The target is kinesin light chain from Rotaria, possibly a single domain of it.

Target sequence: MRQKFLHENYLDLADSYHSIGSLHSDIVNYLKALDFYDRALKISEKTLPENHPVVAATYRDIGTVYNHMGNYSEALKFHDTALKIKENVLPDNHSDIATSCDSIGSVYNNMGNYSKALEFTIKHAK

Starting nanobody, numbered sequentially along the chain: QVQLVESGGGLVQAGGSLRLSCAASGRTFSDSLVAWFRQAPGKEREFVAAVSYFGIKLYADSVKGRFTISRDNAKNTVFLQMNSLKPEDTAVYYCAAFVSEEEYDTTDELFYWGQGTQVTVSS

Here is the predicted structure of the unmutated complex.
Amino acid sequence: MRQKFLHENYLDLADSYHSIGSLHSDIVNYLKALDFYDRALKISEKTLPENHPVVAATYRDIGTVYNHMGNYSEALKFHDTALKIKENVLPDNHSDIATSCDSIGSVYNNMGNYSKALEFTIKHAK
Amino acid sequence: QVQLVESGGGLVQAGGSLRLSCAASGRTFSDSLVAWFRQAPGKEREFVAAVSYFGIKLYADSVKGRFTISRDNAKNTVFLQMNSLKPEDTAVYYCAAFVSEEEYDTTDELFYWGQGTQVTVSS
């Protein structure tokens, strides 16, 4: 019972840190958002399988922060990590896969690489 | 309480390098993101670089490609390697760590701040 209770508390804590990070991202407090996302990853590393939805969502949201700050190489890295997690457990036409492709397209668009941006934007449509 | 101590500042010629260190006194950084800020005379304090416990790194555009942040969690130390220094990098450099999650709802403070270390880059 104690180990099951502690495990469930760690899962809830990781989800809570991810939710707090998302709120701070919306108010343009990027550093605070990244701190909370990092805390979510640390707990997830200890308590969740690497393909858990919270892990993928956390990497996606970190990538979004990097994109907003103009750090496009790191944004692509984190969005690609999130996409690979989703591709491991979801069918190719799943809406979460499409969302990741749109996120990657947004980064390429901000970089001025419009051919790659278009490629990722239409990838899931077909 | 967290006390942060910066070291490694000094005088260097343009094009030179310095390595700043930030160590926690009496306590670990815990899981906190640690950031470097700097303040030049007559200017507002500005963000330089940050590193999370898990190694997520962020840099200001003005230092990207020249500065590298790293941390050694076992030694409770964060480093800022500053290469290709320019006179406009002259400032007091501050280390900052986020307040703990237990204090989050009870304080408006975002960071615990160090005392600062002077970096002067001559022409």

All structures and binding effects described here are computed predictions rather than laboratory measurements.

## Phe54 to Gly, Ile56 to Leu

Both mutations sit in the binder's CDR2 loop. Phe54 rests against the target's Asp38, Leu41 and Glu45, and Ile56 against its Asp38 and Tyr66. The binder bearing both is predicted to engage the target more tightly than the starting design, and becomes the current lead.

Gly54 keeps a backbone hydrogen bond to Asp38, while Leu56 reaches the target's Ile62 and Phe78. That hydrophobic packing may outweigh the lost ring, though neither mutation is tested alone.

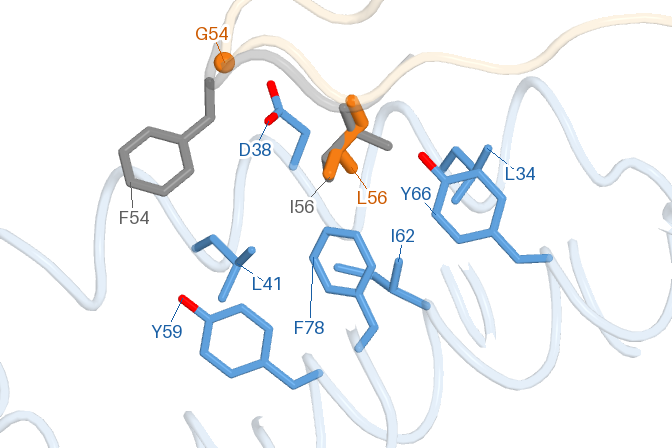
Phe54 to Gly and Ile56 to Leu (old side chains gray, new orange), with target residues including Asp38, Ile62 and Phe78 in blue. These views use one predicted model apiece and draw its polar contacts as dashes; the text follows the consensus of the predictions, so the two can differ.

## Leu58 to Trp, Glu103 to Asp

Leu58 in CDR2 touches the target's Leu34, Tyr66, Met69 and Asn71; Glu103 in CDR3 has no steady partner. For this variant, the modelled interface binds far worse.

No reliable pose emerges. Tryptophan may be too bulky here, although Asp103 could contribute.

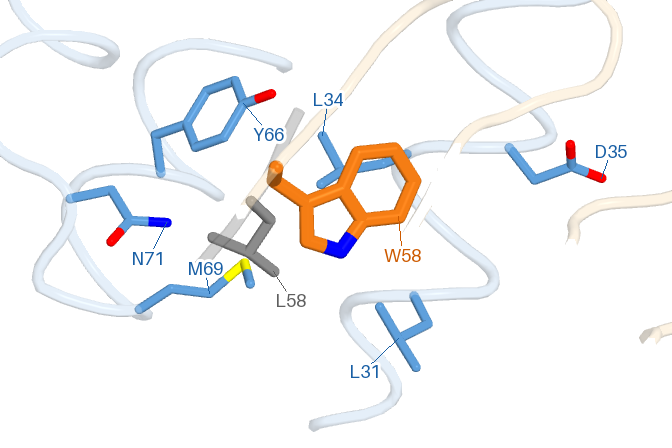
Leu58 to Trp near target Leu34, Tyr66 and Met69.

## Ser52 to Arg, Leu58 to Asn

Ser52 in CDR2 hydrogen-bonds to the target's Asp38, and Leu58 covers the largely hydrophobic patch around its Met69. When both mutations enter the current lead, predicted binding is greatly weakened.

The binder cannot be placed confidently. Arginine could crowd the interface despite its complementary charge, and polar asparagine may suit the patch poorly.

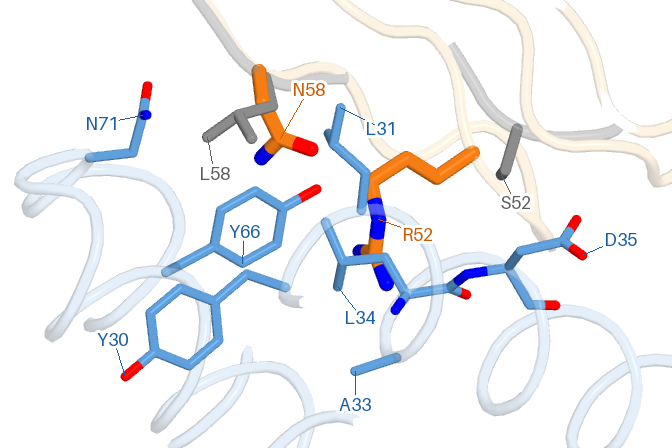
Ser52 to Arg and Leu58 to Asn, laid onto the earlier pose near target Leu34, Asp35 and Tyr66.

## Phe98 to Tyr, Thr106 to Ala

In CDR3, Phe98 lies against the target's Leu31, Lys32 and Asp35, while Thr106 makes no lasting contact. It seems from the prediction that this pair is inconsequential for binding, so the lead stands.

Tyr98 retains only Lys32, and Ala106 grazes the target's His24. Keeping an aromatic ring may preserve enough packing.

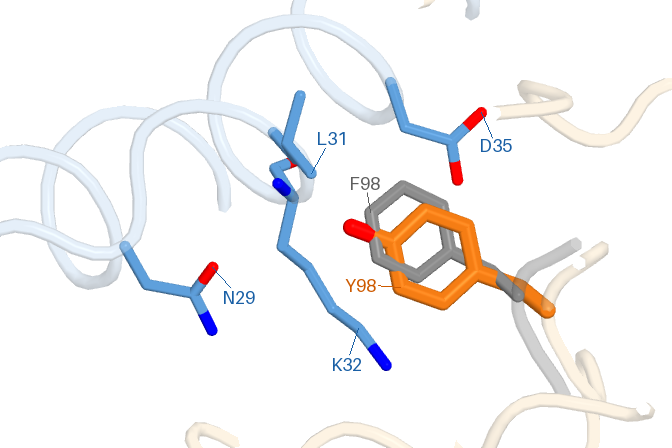
Phe98 to Tyr beside target Leu31, Lys32 and Asp35.

## Phe98 to Gln

A polar amide replaces the binder's ring against target Leu31, Lys32 and Asp35. This variant is expected to show weaker binding than the current lead.

Gln98 gains a hydrogen bond to Asp35 but loses Leu31. The bond probably fails to repay the loss of nonpolar surface.

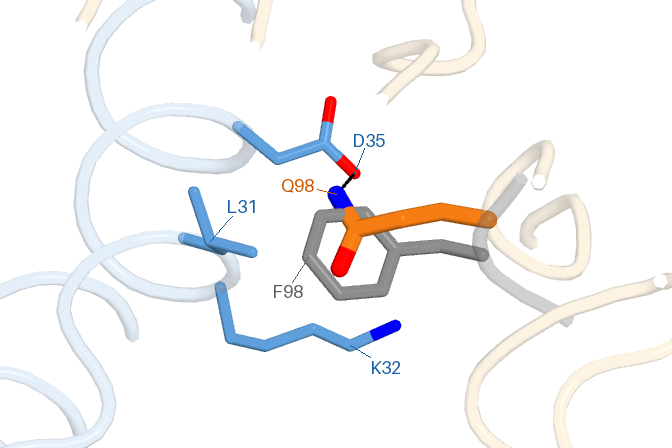
Phe98 to Gln with target Leu31, Lys32 and Asp35.

## Phe98 to Tyr

This mutation simply adds a hydroxyl to the binder's ring beside target Leu31, Lys32 and Asp35. Its computed affinity, set against the current lead, comes out about even, and Phe98 stays.

Tyr98 trades Leu31 for the target's Phe36. Elsewhere, the binder's Phe37, Phe47 and Thr106 pick up target Leu31, Met69 and His24, respectively, without evident benefit.

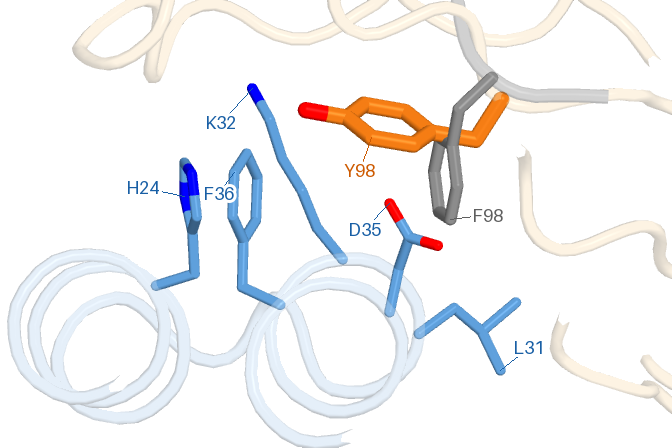
Phe98 to Tyr among target Lys32, Asp35 and Phe36.

## Leu58 to Ala

The binder's Leu58, which touches target Leu34, Tyr66, Met69 and Asn71, shrinks to a methyl side chain. The binder bearing Ala58 is predicted to engage the target more tightly than the current lead, and replaces it.

Ala58 keeps only Met69, which the binder's framework residue Phe47 now also reaches. A smaller side chain may let the surfaces settle together.

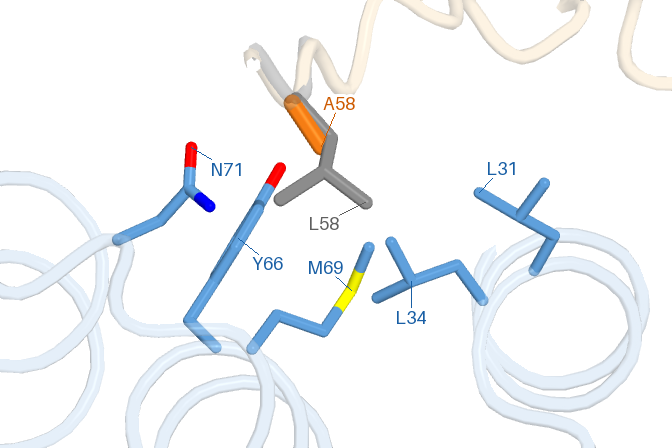
Leu58 to Ala facing target Leu34, Tyr66 and Met69.

## Ser52 to Thr

The binder's Ser52 touches and hydrogen-bonds to target Asp38. For the threonine variant, the modelled interface binds better, and the mutation is carried forward.

Thr52 preserves that bond and adds contact with the target's Leu34. Its extra methyl group likely fills a small hydrophobic gap.

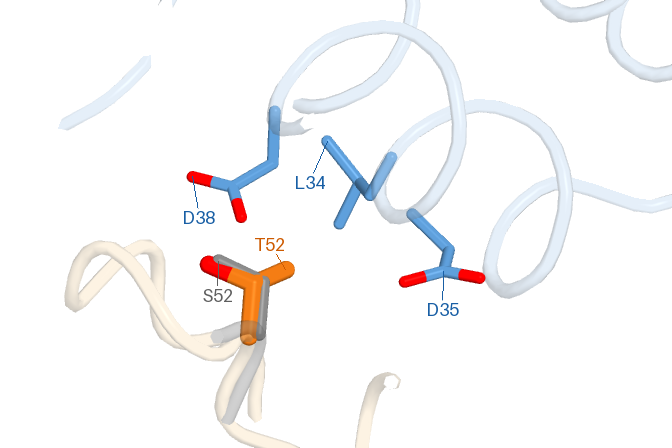
Ser52 to Thr beside target Leu34, Asp35 and Asp38.

## Phe98 to Leu, Tyr104 to Phe

In CDR3, Phe98 contacts target Leu31, Lys32 and Asp35, while Tyr104 only brushes Lys32. When both mutations are introduced, predicted binding is improved, giving a new lead.

Leu98 holds Lys32 and Asp35, and Phe104 settles against Lys32, although the binder's Ser32 loses its hydrogen bond to target Arg39. The pair may fit the lysine's hydrocarbon stem better, but their contributions cannot be separated.

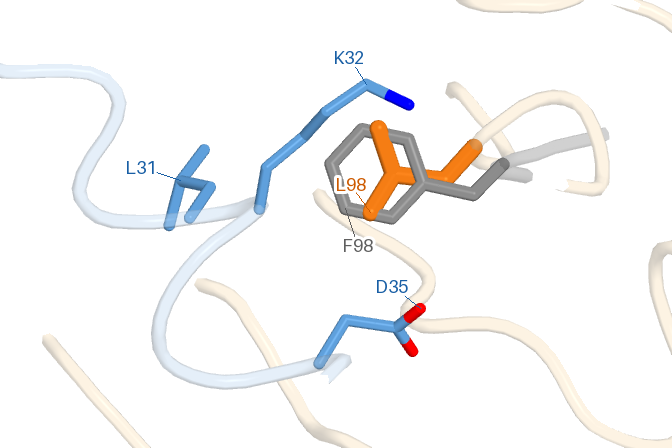
Phe98 to Leu near target Leu31, Lys32 and Asp35.

## Tyr53 to Gly, Leu98 to Tyr

Tyr53 in CDR2 leans on the target's Lys42, and Leu98 on its Lys32 and Asp35. It seems that these mutations, placed in the current lead, are highly unfavorable to predicted binding.

Gly53 only skims target Asp38 and Lys42. Tyr98 gains target Phe36 as the binder's Glu101 loses it, and the binder's Asp31 switches its salt bridge from Arg39 to Lys42. Losing the Tyr53 ring is a plausible cost, though Tyr98 may share the blame.

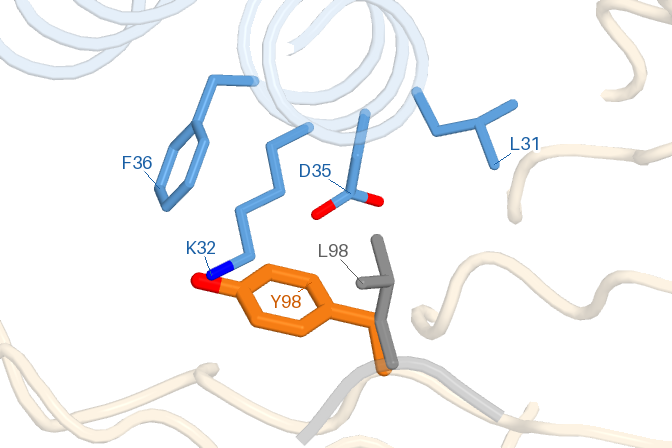
Leu98 to Tyr with target Lys32, Asp35 and Phe36.

## Thr52 to Lys

The binder's Thr52 nestles against target Leu34 and hydrogen-bonds to Asp38. The lysine variant is expected to show much weaker binding than the current lead.

The binder adopts a different pose, in which Lys52 finds no stable partner. As with arginine, a long side chain probably does not fit.

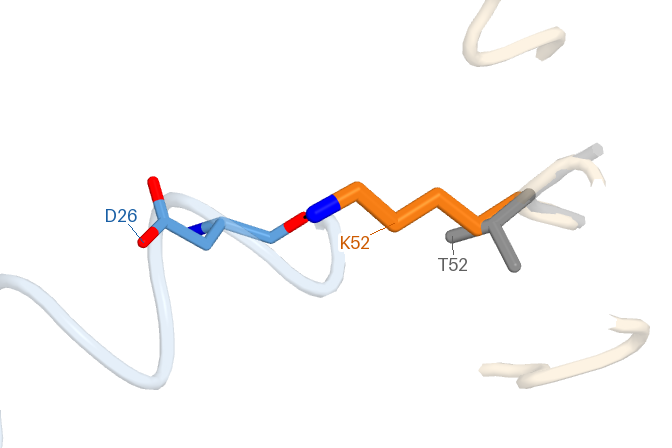
Thr52 to Lys, with the old binder laid onto the new pose and target Asp26 drawn.

## Lys57 to Asn, Glu101 to Leu

Lys57 in CDR2 makes a backbone hydrogen bond to target Tyr66, and Glu101 in CDR3 touches target Phe36. The variant's computed affinity comes out roughly even with the current lead, which stays.

Both contacts survive. A backbone bond needs no particular side chain, which may explain the tolerance at position 57.

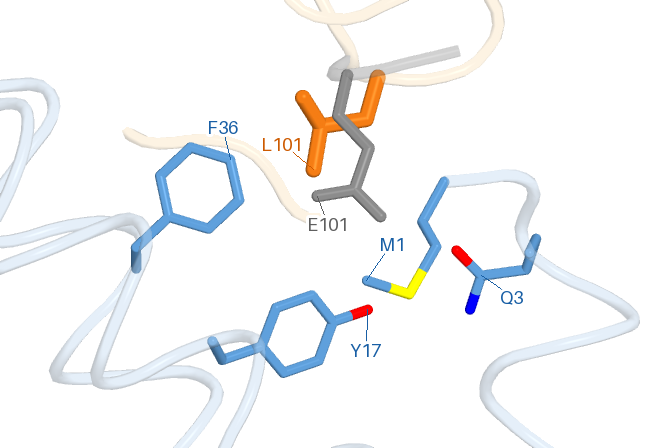
Glu101 to Leu near target Tyr17 and Phe36.

## Leu98 to Tyr, Asp105 to Ser

In CDR3, Leu98 meets target Lys32 and Asp35, while Asp105 has no consistent contact. The binder bearing both mutations is predicted to engage the target far less tightly than the current lead.

Tyr98 hydrogen-bonds to target Asn29 and touches Leu31 and Lys32 but leaves Asp35, and the binder's Asp31 loses its salt bridge to Arg39. Tyrosine matched phenylalanine earlier, so the cost may reflect losing leucine, the changed surroundings or an indirect role for Asp105.

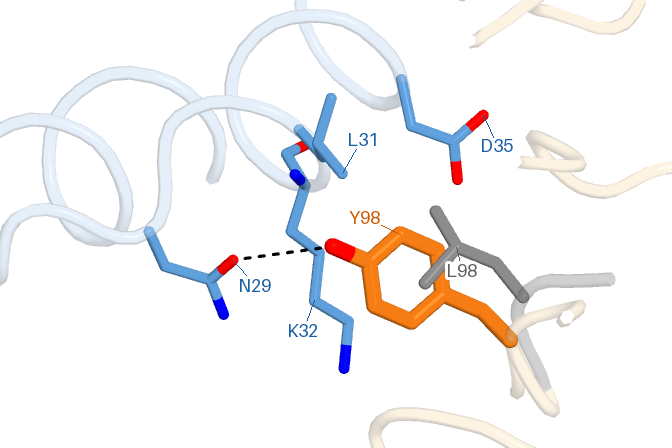
Leu98 to Tyr beside target Asn29, Leu31 and Lys32.

## Ala58 to Pro

The binder's Ala58 touches only target Met69. For the proline variant, the modelled interface binds far worse.

Pro58 adds target Leu34 and Tyr66, but the binder's Asp31 loses its bridge to Arg39 and Tyr53 leaves Lys42. Proline's constrained backbone may distort CDR2 and shift the binder.

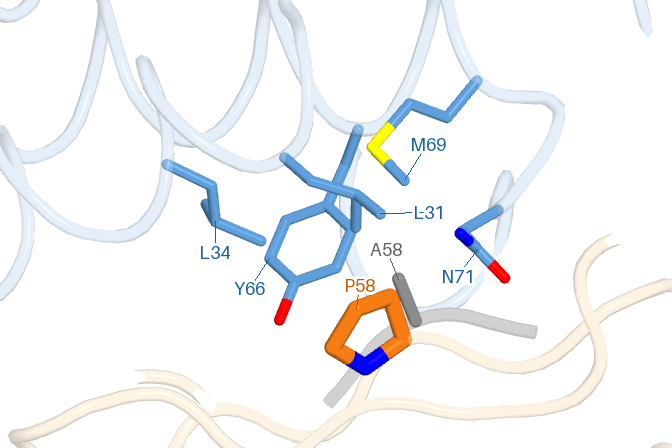
Ala58 to Pro against target Leu34, Tyr66 and Met69.

## Thr52 to Lys, Leu56 to Asn

The binder's Thr52 contacts target Leu34 and Asp38, and its Leu56 contacts Asp38, Ile62 and Phe78. When both are mutated in the current lead, predicted binding is sharply weakened.

There is no trustworthy pose to inspect. Lys52 was already damaging alone, so the effect of Asn56 is unclear.

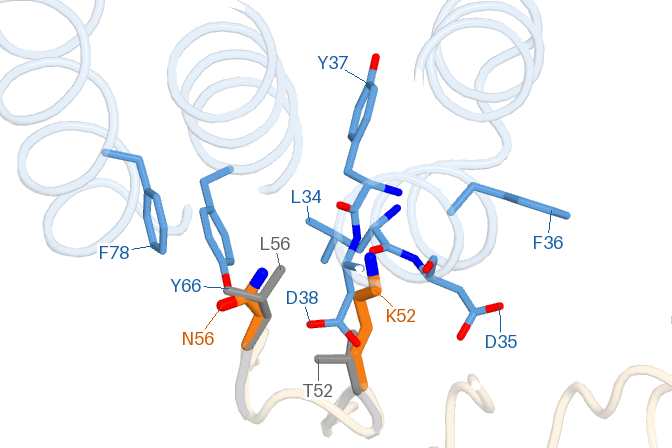
Thr52 to Lys and Leu56 to Asn, laid onto the earlier pose near target Leu34, Asp38 and Phe78.

## Leu56 to Gly

This mutation removes the binder side chain resting on target Asp38, Ile62 and Phe78. It seems from the prediction that glycine here is strongly unfavorable to binding.

Gly56 makes only glancing contact with target Tyr66, and a restored hydrogen bond from binder Ser32 to target Arg39 does not compensate. Lost hydrophobic packing is the likely cause, perhaps with added loop flexibility.

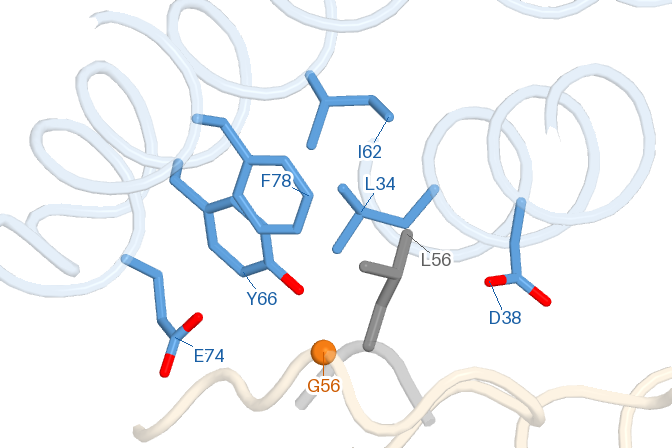
Leu56 to Gly near target Ile62, Tyr66 and Phe78.

## What this target wants

The best design carries Ser52 to Thr, Phe54 to Gly, Ile56 to Leu, Leu58 to Ala, Phe98 to Leu and Tyr104 to Phe. It has a confidently modelled interface and is predicted to bind far better than the start.

Final sequence: QVQLVESGGGLVQAGGSLRLSCAASGRTFSDSLVAWFRQAPGKEREFVAAVTYGGLKAYADSVKGRFTISRDNAKNTVFLQMNSLKPEDTAVYYCAALVSEEEFDTTDELFYWGQGTQVTVSS

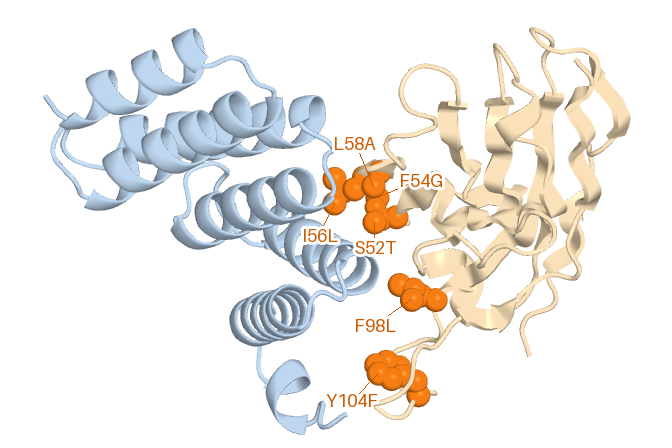
The final complex, with the target pale blue, the binder pale orange and mutated side chains as orange spheres.

The predictions favor a CDR2 fitted closely around the target's Asp38: a small hydroxyl-bearing residue at binder position 52, preferably threonine, leucine at 56 to reach target Ile62 and Phe78, and alanine at 58 beside target Met69. Binder positions 54 and 57 contribute backbone hydrogen bonds.

In CDR3, they favor nonpolar side chains against the target's Lys32, with Leu98 and Phe104 supported as a pair. The binder's Tyr53 on target Lys42 and its Asp31 salt bridge to Arg39 also look worth preserving, though that evidence is indirect.

The predictions argue against long, positively charged residues at binder position 52, glycine at 56, proline and probably bulky residues at 58, and glutamine at 98.